# Refining a minibinder against ribosomal protein bS6

The starting design was a helical minibinder of 79 residues, set against the strands and adjoining loops of the small ribosomal subunit protein bS6 from a Deltaproteobacteria bacterium. Nothing was measured experimentally; all structures and binding effects are computational predictions.

Target sequence: MLRDYESMVLVTPDLDPEGAKGVIEEIRELVGSAGGEVVRVEEWGLRDLAYPIRKKTRAYYFVLYFRAPGDFVREYERALELKEPVLRYLTIRLEKGIPEPQGEETCSTSTG

Starting binder: GEEEEEEGRQFMMAIFDFLTNNGISEIKDKEEAEEMKKEFVRFVKERASKVGSDSPLSEAAKEAKEDPEAFFDRLLEQQ

The predicted pose of the binder on its target:
């Protein structure tokens, strides 16, 4: 049975934006290999961290919304741990489904 | 508008930072879990006052804002 998940993933600032998106594409393939699907990705851009992670003070913030088997999440997170560009992640199962897209990053960043 | 969107993102980022920095996935002891839950609830309540009902939040963030204790318990069960 597929479940809905929200996963926030922080990617090293050492990559350029194209490189960071490449990491997300690898994650998309990972989810797909388990019979799941990444429904949507929100790109929040490069942001300051409240405190350093591996001596980095910034990170690319991505929020992935995906469907996957419930017991895959452990494998998913283990795979993310092995990806050197991934600094942090947190995956939360959604009870009410994947939220509708509103105020995607493009709207908030284009006026700044 | 833009201010509500940024408020929602900051709230979600703050929750993420708290949980990952304190190692929620590594908690196995009931006393550690209860102590972190008390701190998490206080942390969320202090910040929830700055997030209006119109702020776009994920379902996970909405749950944390509305009932941080239940959210924390459910996240632990997910482990």
């Amino acid at each position: 049975m597929l479940r809905d998940y929200e996963s926030m993933v922080l990617v090293t600032p050492d990559l350029d934006p194209e490189g960071a998106k490449g990491v997300i594409e690898e994650i998309r393939e990972l989810v797909g290999s388990a019979g799941g699907e990444v429904v949507r990705v929100e790109e929040w851009g490069l942001r300051d961290l409240a405190y350093p992670i591996r001596k980095k003070t910034r990170a690319y913030y991505f929020v992935l919304y995906f469907r996957a088997p419930g017991d895959f999440v452990r494998e998913y997170e283990r795979a993310l741990e092995l990806k050197e560009p991934v600094l942090r992640y947190l995956t939360i199962r959604l009870e009410k489904g994947i939220p509708e897209p509103q105020g995607e990053e493009t709207c908030s960043t284009s006026t700044g | 508008g833009e201010e509500e969107e940024e408020e929602g993102r900051q709230f979600m980022m703050a929750i993420f930072d708290f949980l990952t920095n304190n190692g929620i996935s590594e908690i196995k002891d009931k006393e550690e879990a209860e102590e972190m839950k008390k701190e998490f609830v206080r942390f969320v309540k202090e910040r929830a006052s700055k997030v209006g009902s119109d702020s776009p939040l994920s379902e996970a963030a909405k749950e944390a804002k509305e009932d941080p204790e239940a959210f924390f318990d459910r996240l632990l069960e997910q482990q």

On binder helix 1, R9, M12 and M13 lay against target W44, while F16 rested among target M8, L10, R88, Y89 and L90. Binder S58, in a loop, hydrogen-bonded to target E6. Helices 3 and 4 covered target I92 and its neighbours. Each candidate carried one mutation and was compared with the parent sequence, the best design up to that point.

## Around target L90

With F16→L in place, the binder was predicted to bind about as well as the parent sequence. The smaller leucine kept target L10 and L90 but lost M8, R88 and Y89. Binder E63 gained hydrogen bonds to the backbone of target E95 and K96, which may have offset the loss.

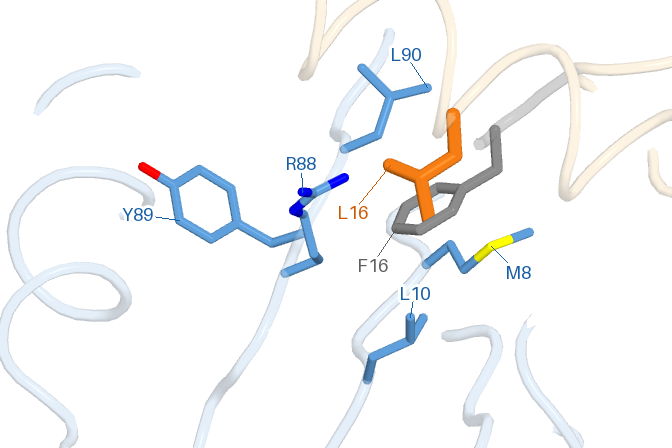
F16→L beside target M8, L10, R88, Y89 and L90, with the old side chain gray, the new one orange and target residues blue. The close-ups each come from a single predicted structure, whose polar contacts are dashed; the discussion ignores those that don't recur across predictions.

Predicted engagement of the target by the I24→L candidate was essentially unchanged. This loop isoleucine only grazed target L90, and leucine made no lasting contact, so there was probably little to lose.

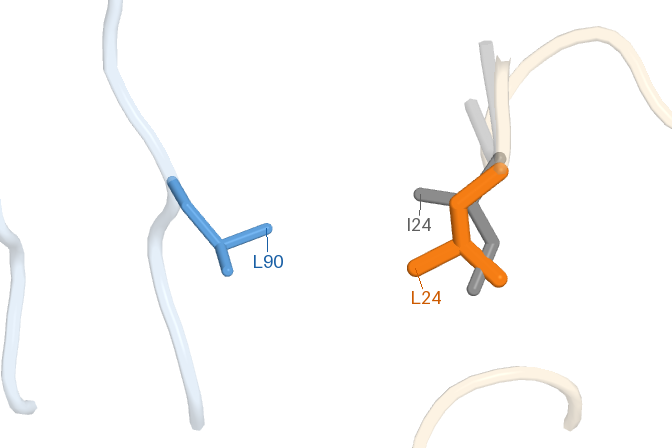
I24→L with target L90.

## The loop before helix 3 and the face of helix 4

For S58→K, the computed verdict was an equivalent binder. Serine's hydrogen bond to target E6 gave way to a salt bridge with target E42 and packing against W44. In this setting, the longer, charged side chain apparently traded one set of contacts for another of similar worth.

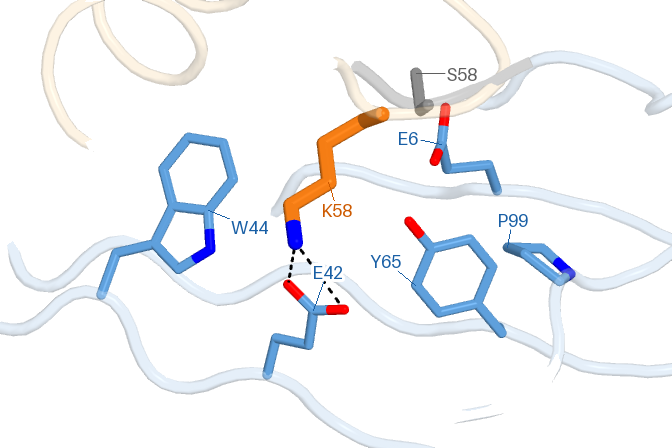
S58→K with target E6, E42, W44, Y65 and P99.

The R74→Y candidate's predicted affinity seemed about the same as that of the parent sequence. On helix 4, arginine had formed a salt bridge with target E95 and a hydrogen bond to the backbone of target R93, whose positive charge lay close to its own. Tyrosine hydrogen-bonded to both partners, so losing the attraction may have been balanced by losing the repulsion.

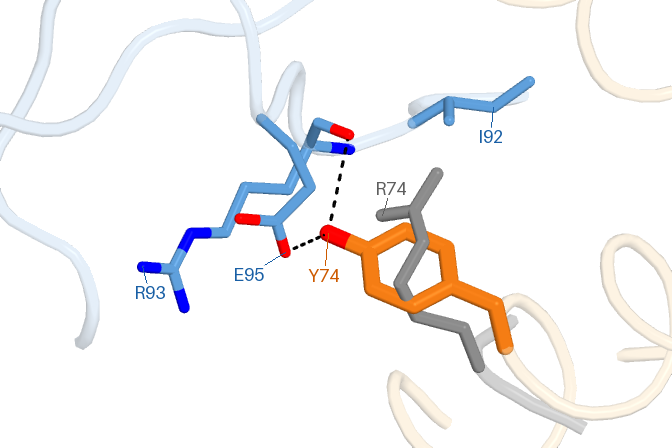
R74→Y with target I92, R93 and E95.

## Along helix 1

Consider F16→R, which was predicted to hurt binding. Arginine still touched target L10 and L90 and added a hydrogen bond to Y61, but it brought a positive charge into a largely nonpolar patch, close to target R88. That mismatch was a likely cause, and binder L19 also lost its hold on target L90.

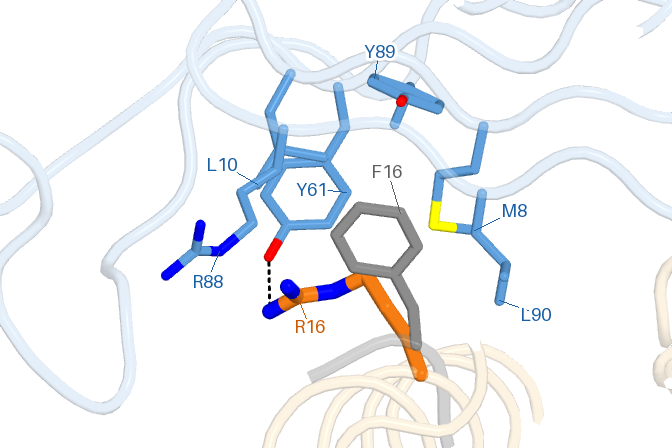
F16→R with target M8, L10, Y61, R88, Y89 and L90.

With F16→A, binding was expected to stay level with the parent sequence. Alanine reached only target M8 and L90, but the binder shifted, bringing its M13 against target L49 and its E63 to the backbone of target E95. This rearrangement may have compensated for the missing ring.

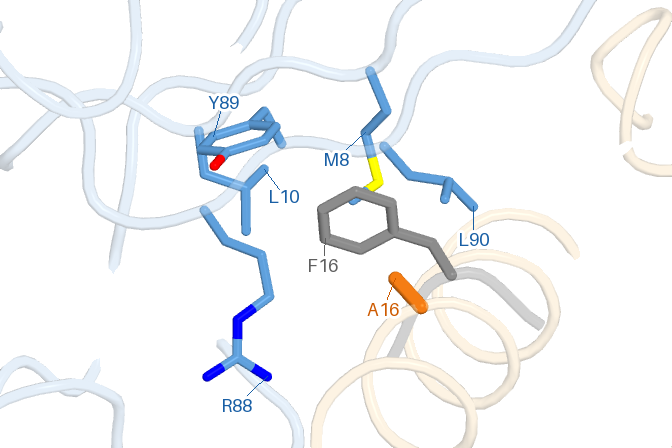
F16→A with target M8, L10, R88, Y89 and L90.

Carrying E2→D, the binder was modelled to bind much as before. The mutation shortened an acidic side chain at the start of helix 1, where neither version held a lasting contact with the target.

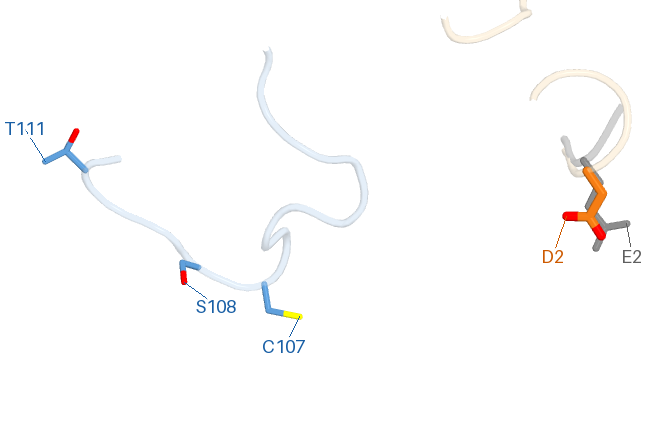
E2→D with target C107, S108 and T111.

Predicted engagement intensified with R9→K, and this candidate became the parent sequence. Lysine, like arginine, lay against target W44 and near the positive charge of target R47. Its smaller charged group may have fitted more comfortably, but the unchanged contacts did not explain the gain.

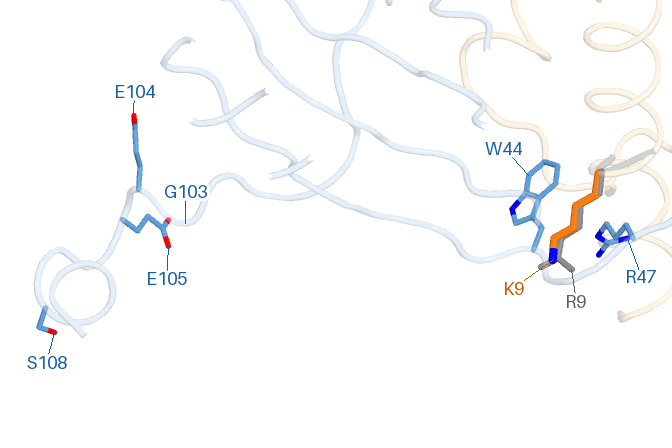
R9→K with target W44, R47, G103, E104, E105 and S108.

## The central patch and the periphery

The computed verdict on R42→K was an impaired binder. Neither residue at this helix 2 position held a contact with the target, so the interface offered no explanation. The same exchange of arginine for lysine had thus given opposite results at different sites.

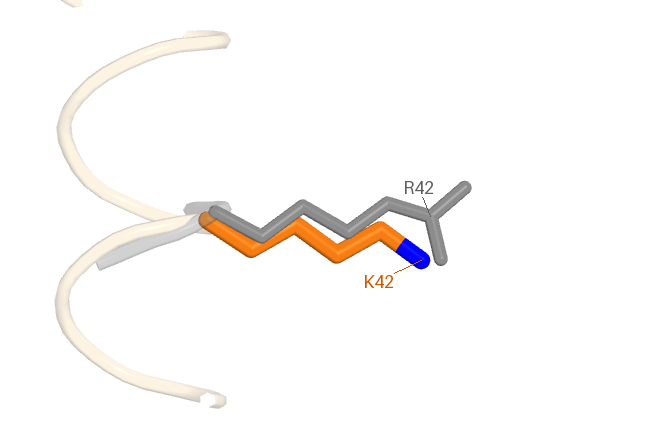
R42→K, with no target residue close enough to be drawn.

When F16→L was tried on the parent sequence containing K9, predicted affinity came out lower. Leucine touched target M8, L10 and L90 but not R88 or Y89, and binder A60 lost contact with target I92. The E63 hydrogen bonds gained with the earlier leucine and alanine were not gained here, so the cost of removing the ring may have depended on compensation elsewhere.

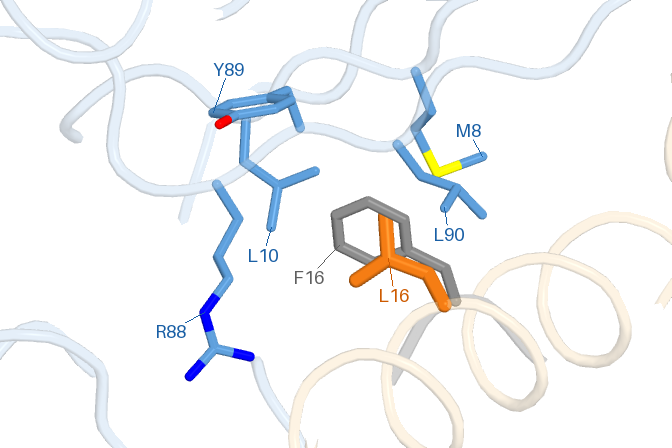
F16→L with target M8, L10, R88, Y89 and L90.

Take E77→A, which was predicted to weaken binding. Neither side chain at this helix 4 position engaged the target. However, binder E59 lost its packing against target L94, and the backbone of binder A60 lost a hydrogen bond to target E6, suggesting an indirect effect on how helix 3 sat.

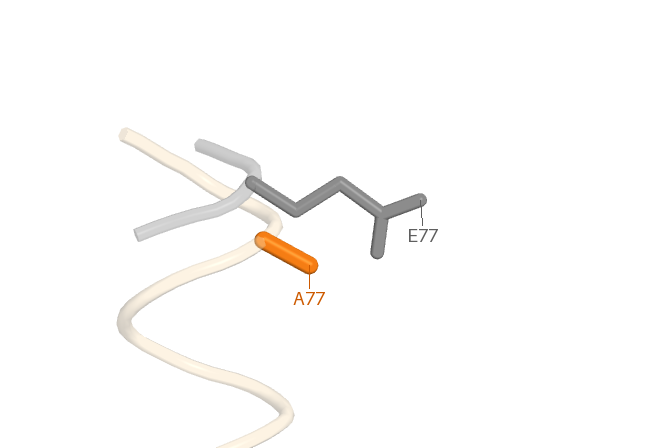
E77→A, with no target residue close enough to be drawn.

## Near target E6 and E95

With P56→G, binding was expected to increase greatly, and the mutation joined K9 in the parent sequence. Proline had no lasting target contact, and glycine merely brushed target W44, too little to explain so large a change. Proline restricts the backbone whereas glycine frees it, so the loop may have let the adjacent start of helix 3 settle more favorably.

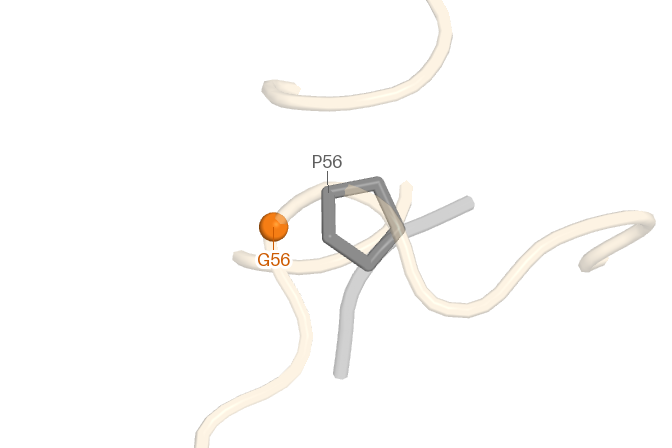
P56→G, with no target residue close enough to be drawn.

With E59→A in place, predicted binding was about the same. Both residues at this helix 3 position made backbone hydrogen bonds to target E6 and Y65 and packed against Y65, L94 and P99. The acidic group therefore appeared dispensable.

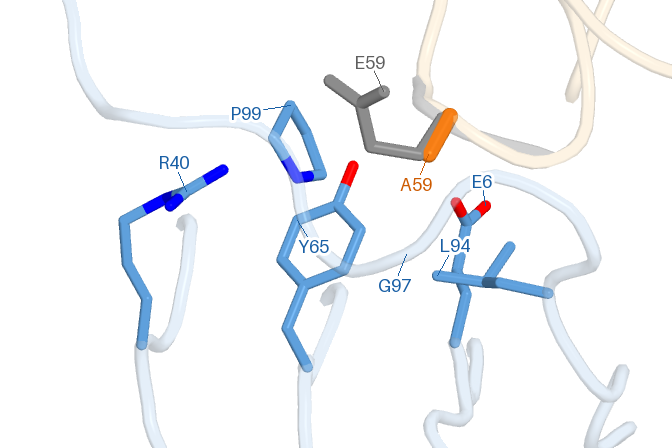
E59→A with target E6, R40, Y65, L94, G97 and P99.

Predicted engagement waned sharply with A60→S. Alanine had nestled against target E6 and I92 while its backbone hydrogen-bonded to E6. Serine kept I92 and also hydrogen-bonded to E6, but no longer packed against it. Binder E59 lost its backbone bond to target Y65, and binder T20 and N21 lost target R88. A hydroxyl in this snug spot probably disturbed the seating of the whole binder.

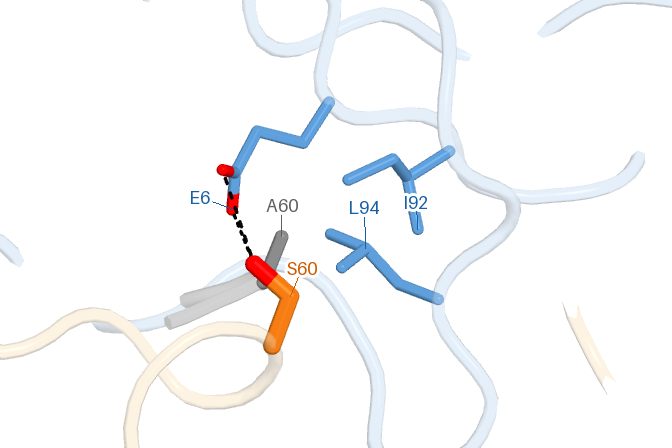
A60→S with target E6, I92 and L94.

For R74→H, the computed verdict was a comparable binder. Histidine retained only packing against target E95, giving up the salt bridge and the contacts with target R93, while binder Q78 gained contact with target I92. Together with the tyrosine result, this suggested that arginine's polar contacts brought little net benefit.

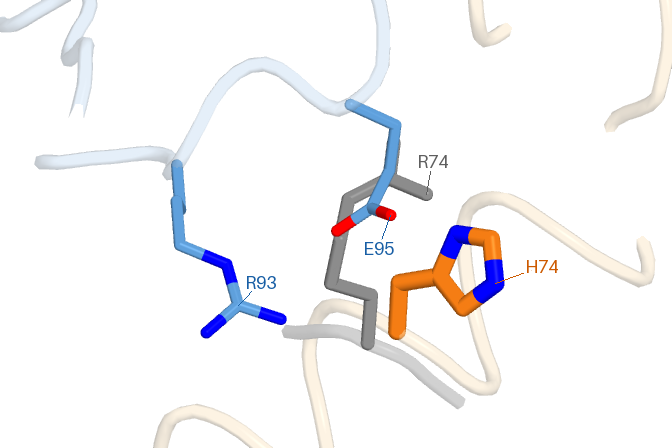
R74→H with target R93 and E95.

On the parent sequence containing K9 and G56, S58→K gave a far lower predicted affinity. Lysine again exchanged the hydrogen bond to target E6 for contacts with E42 and W44. This time, binder E59 also lost its backbone bonds to target E6 and Y65, and binder N21 lost its bond to target R88. The starting design had lacked those bonds, which may be why the same mutation had been harmless there.

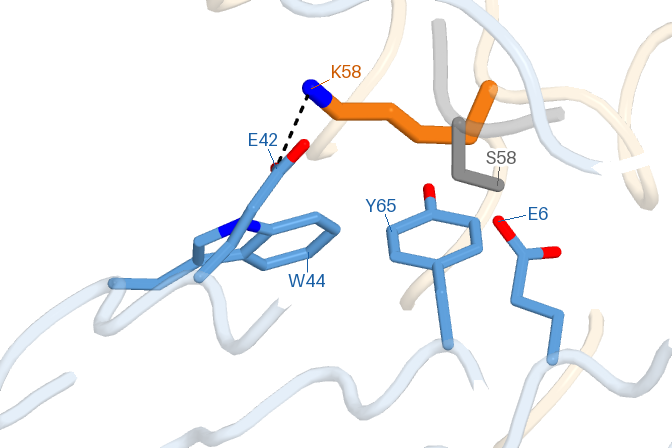
S58→K with target E6, E42, W44 and Y65.

## What the target wants from a binder

The best design carried R9→K and P56→G. It was predicted to bind far better than the starting design, with a confidently modelled interface.

Final binder: GEEEEEEGKQFMMAIFDFLTNNGISEIKDKEEAEEMKKEFVRFVKERASKVGSDSGLSEAAKEAKEDPEAFFDRLLEQQ

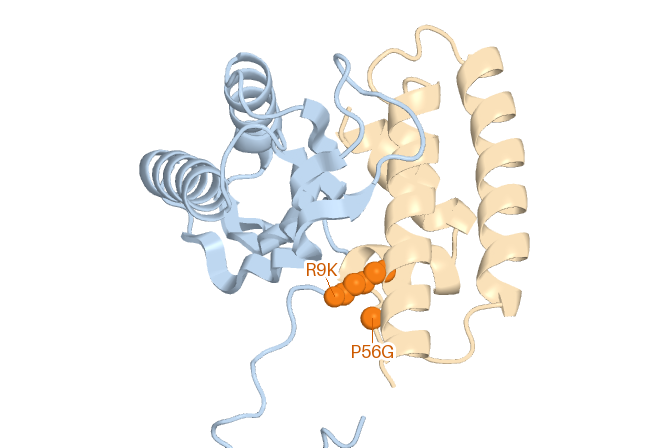
The final complex, with the target pale blue, the binder pale orange and the side chains that differ from the start shown as orange spheres.

The predictions favored a largely nonpolar face on helix 1, with binder M12 and M13 against target W44 and F16 on the patch around target L10 and L90. Phenylalanine was the safest choice there: arginine was unfavorable, and smaller nonpolar residues at best broke even. Lysine was preferred to arginine at binder position 9.

The strongest predicted preferences lay around the start of helix 3: a flexible glycine at binder position 56, a small hydrogen-bonding serine at 58 and a compact, nonpolar alanine at 60. In this arrangement, the backbone of binder residues 59 and 60 bonded to target E6, and that of 59 to Y65. Lysine at 58 and serine at 60 were the substitutions most to avoid.

Binder E63, R74 and Q78 bonded to the target backbone between T91 and K96, although position 74 tolerated other side chains, as did 2, 24 and 59. The predictions also favored keeping binder R42 and E77, even though neither held a contact with the target.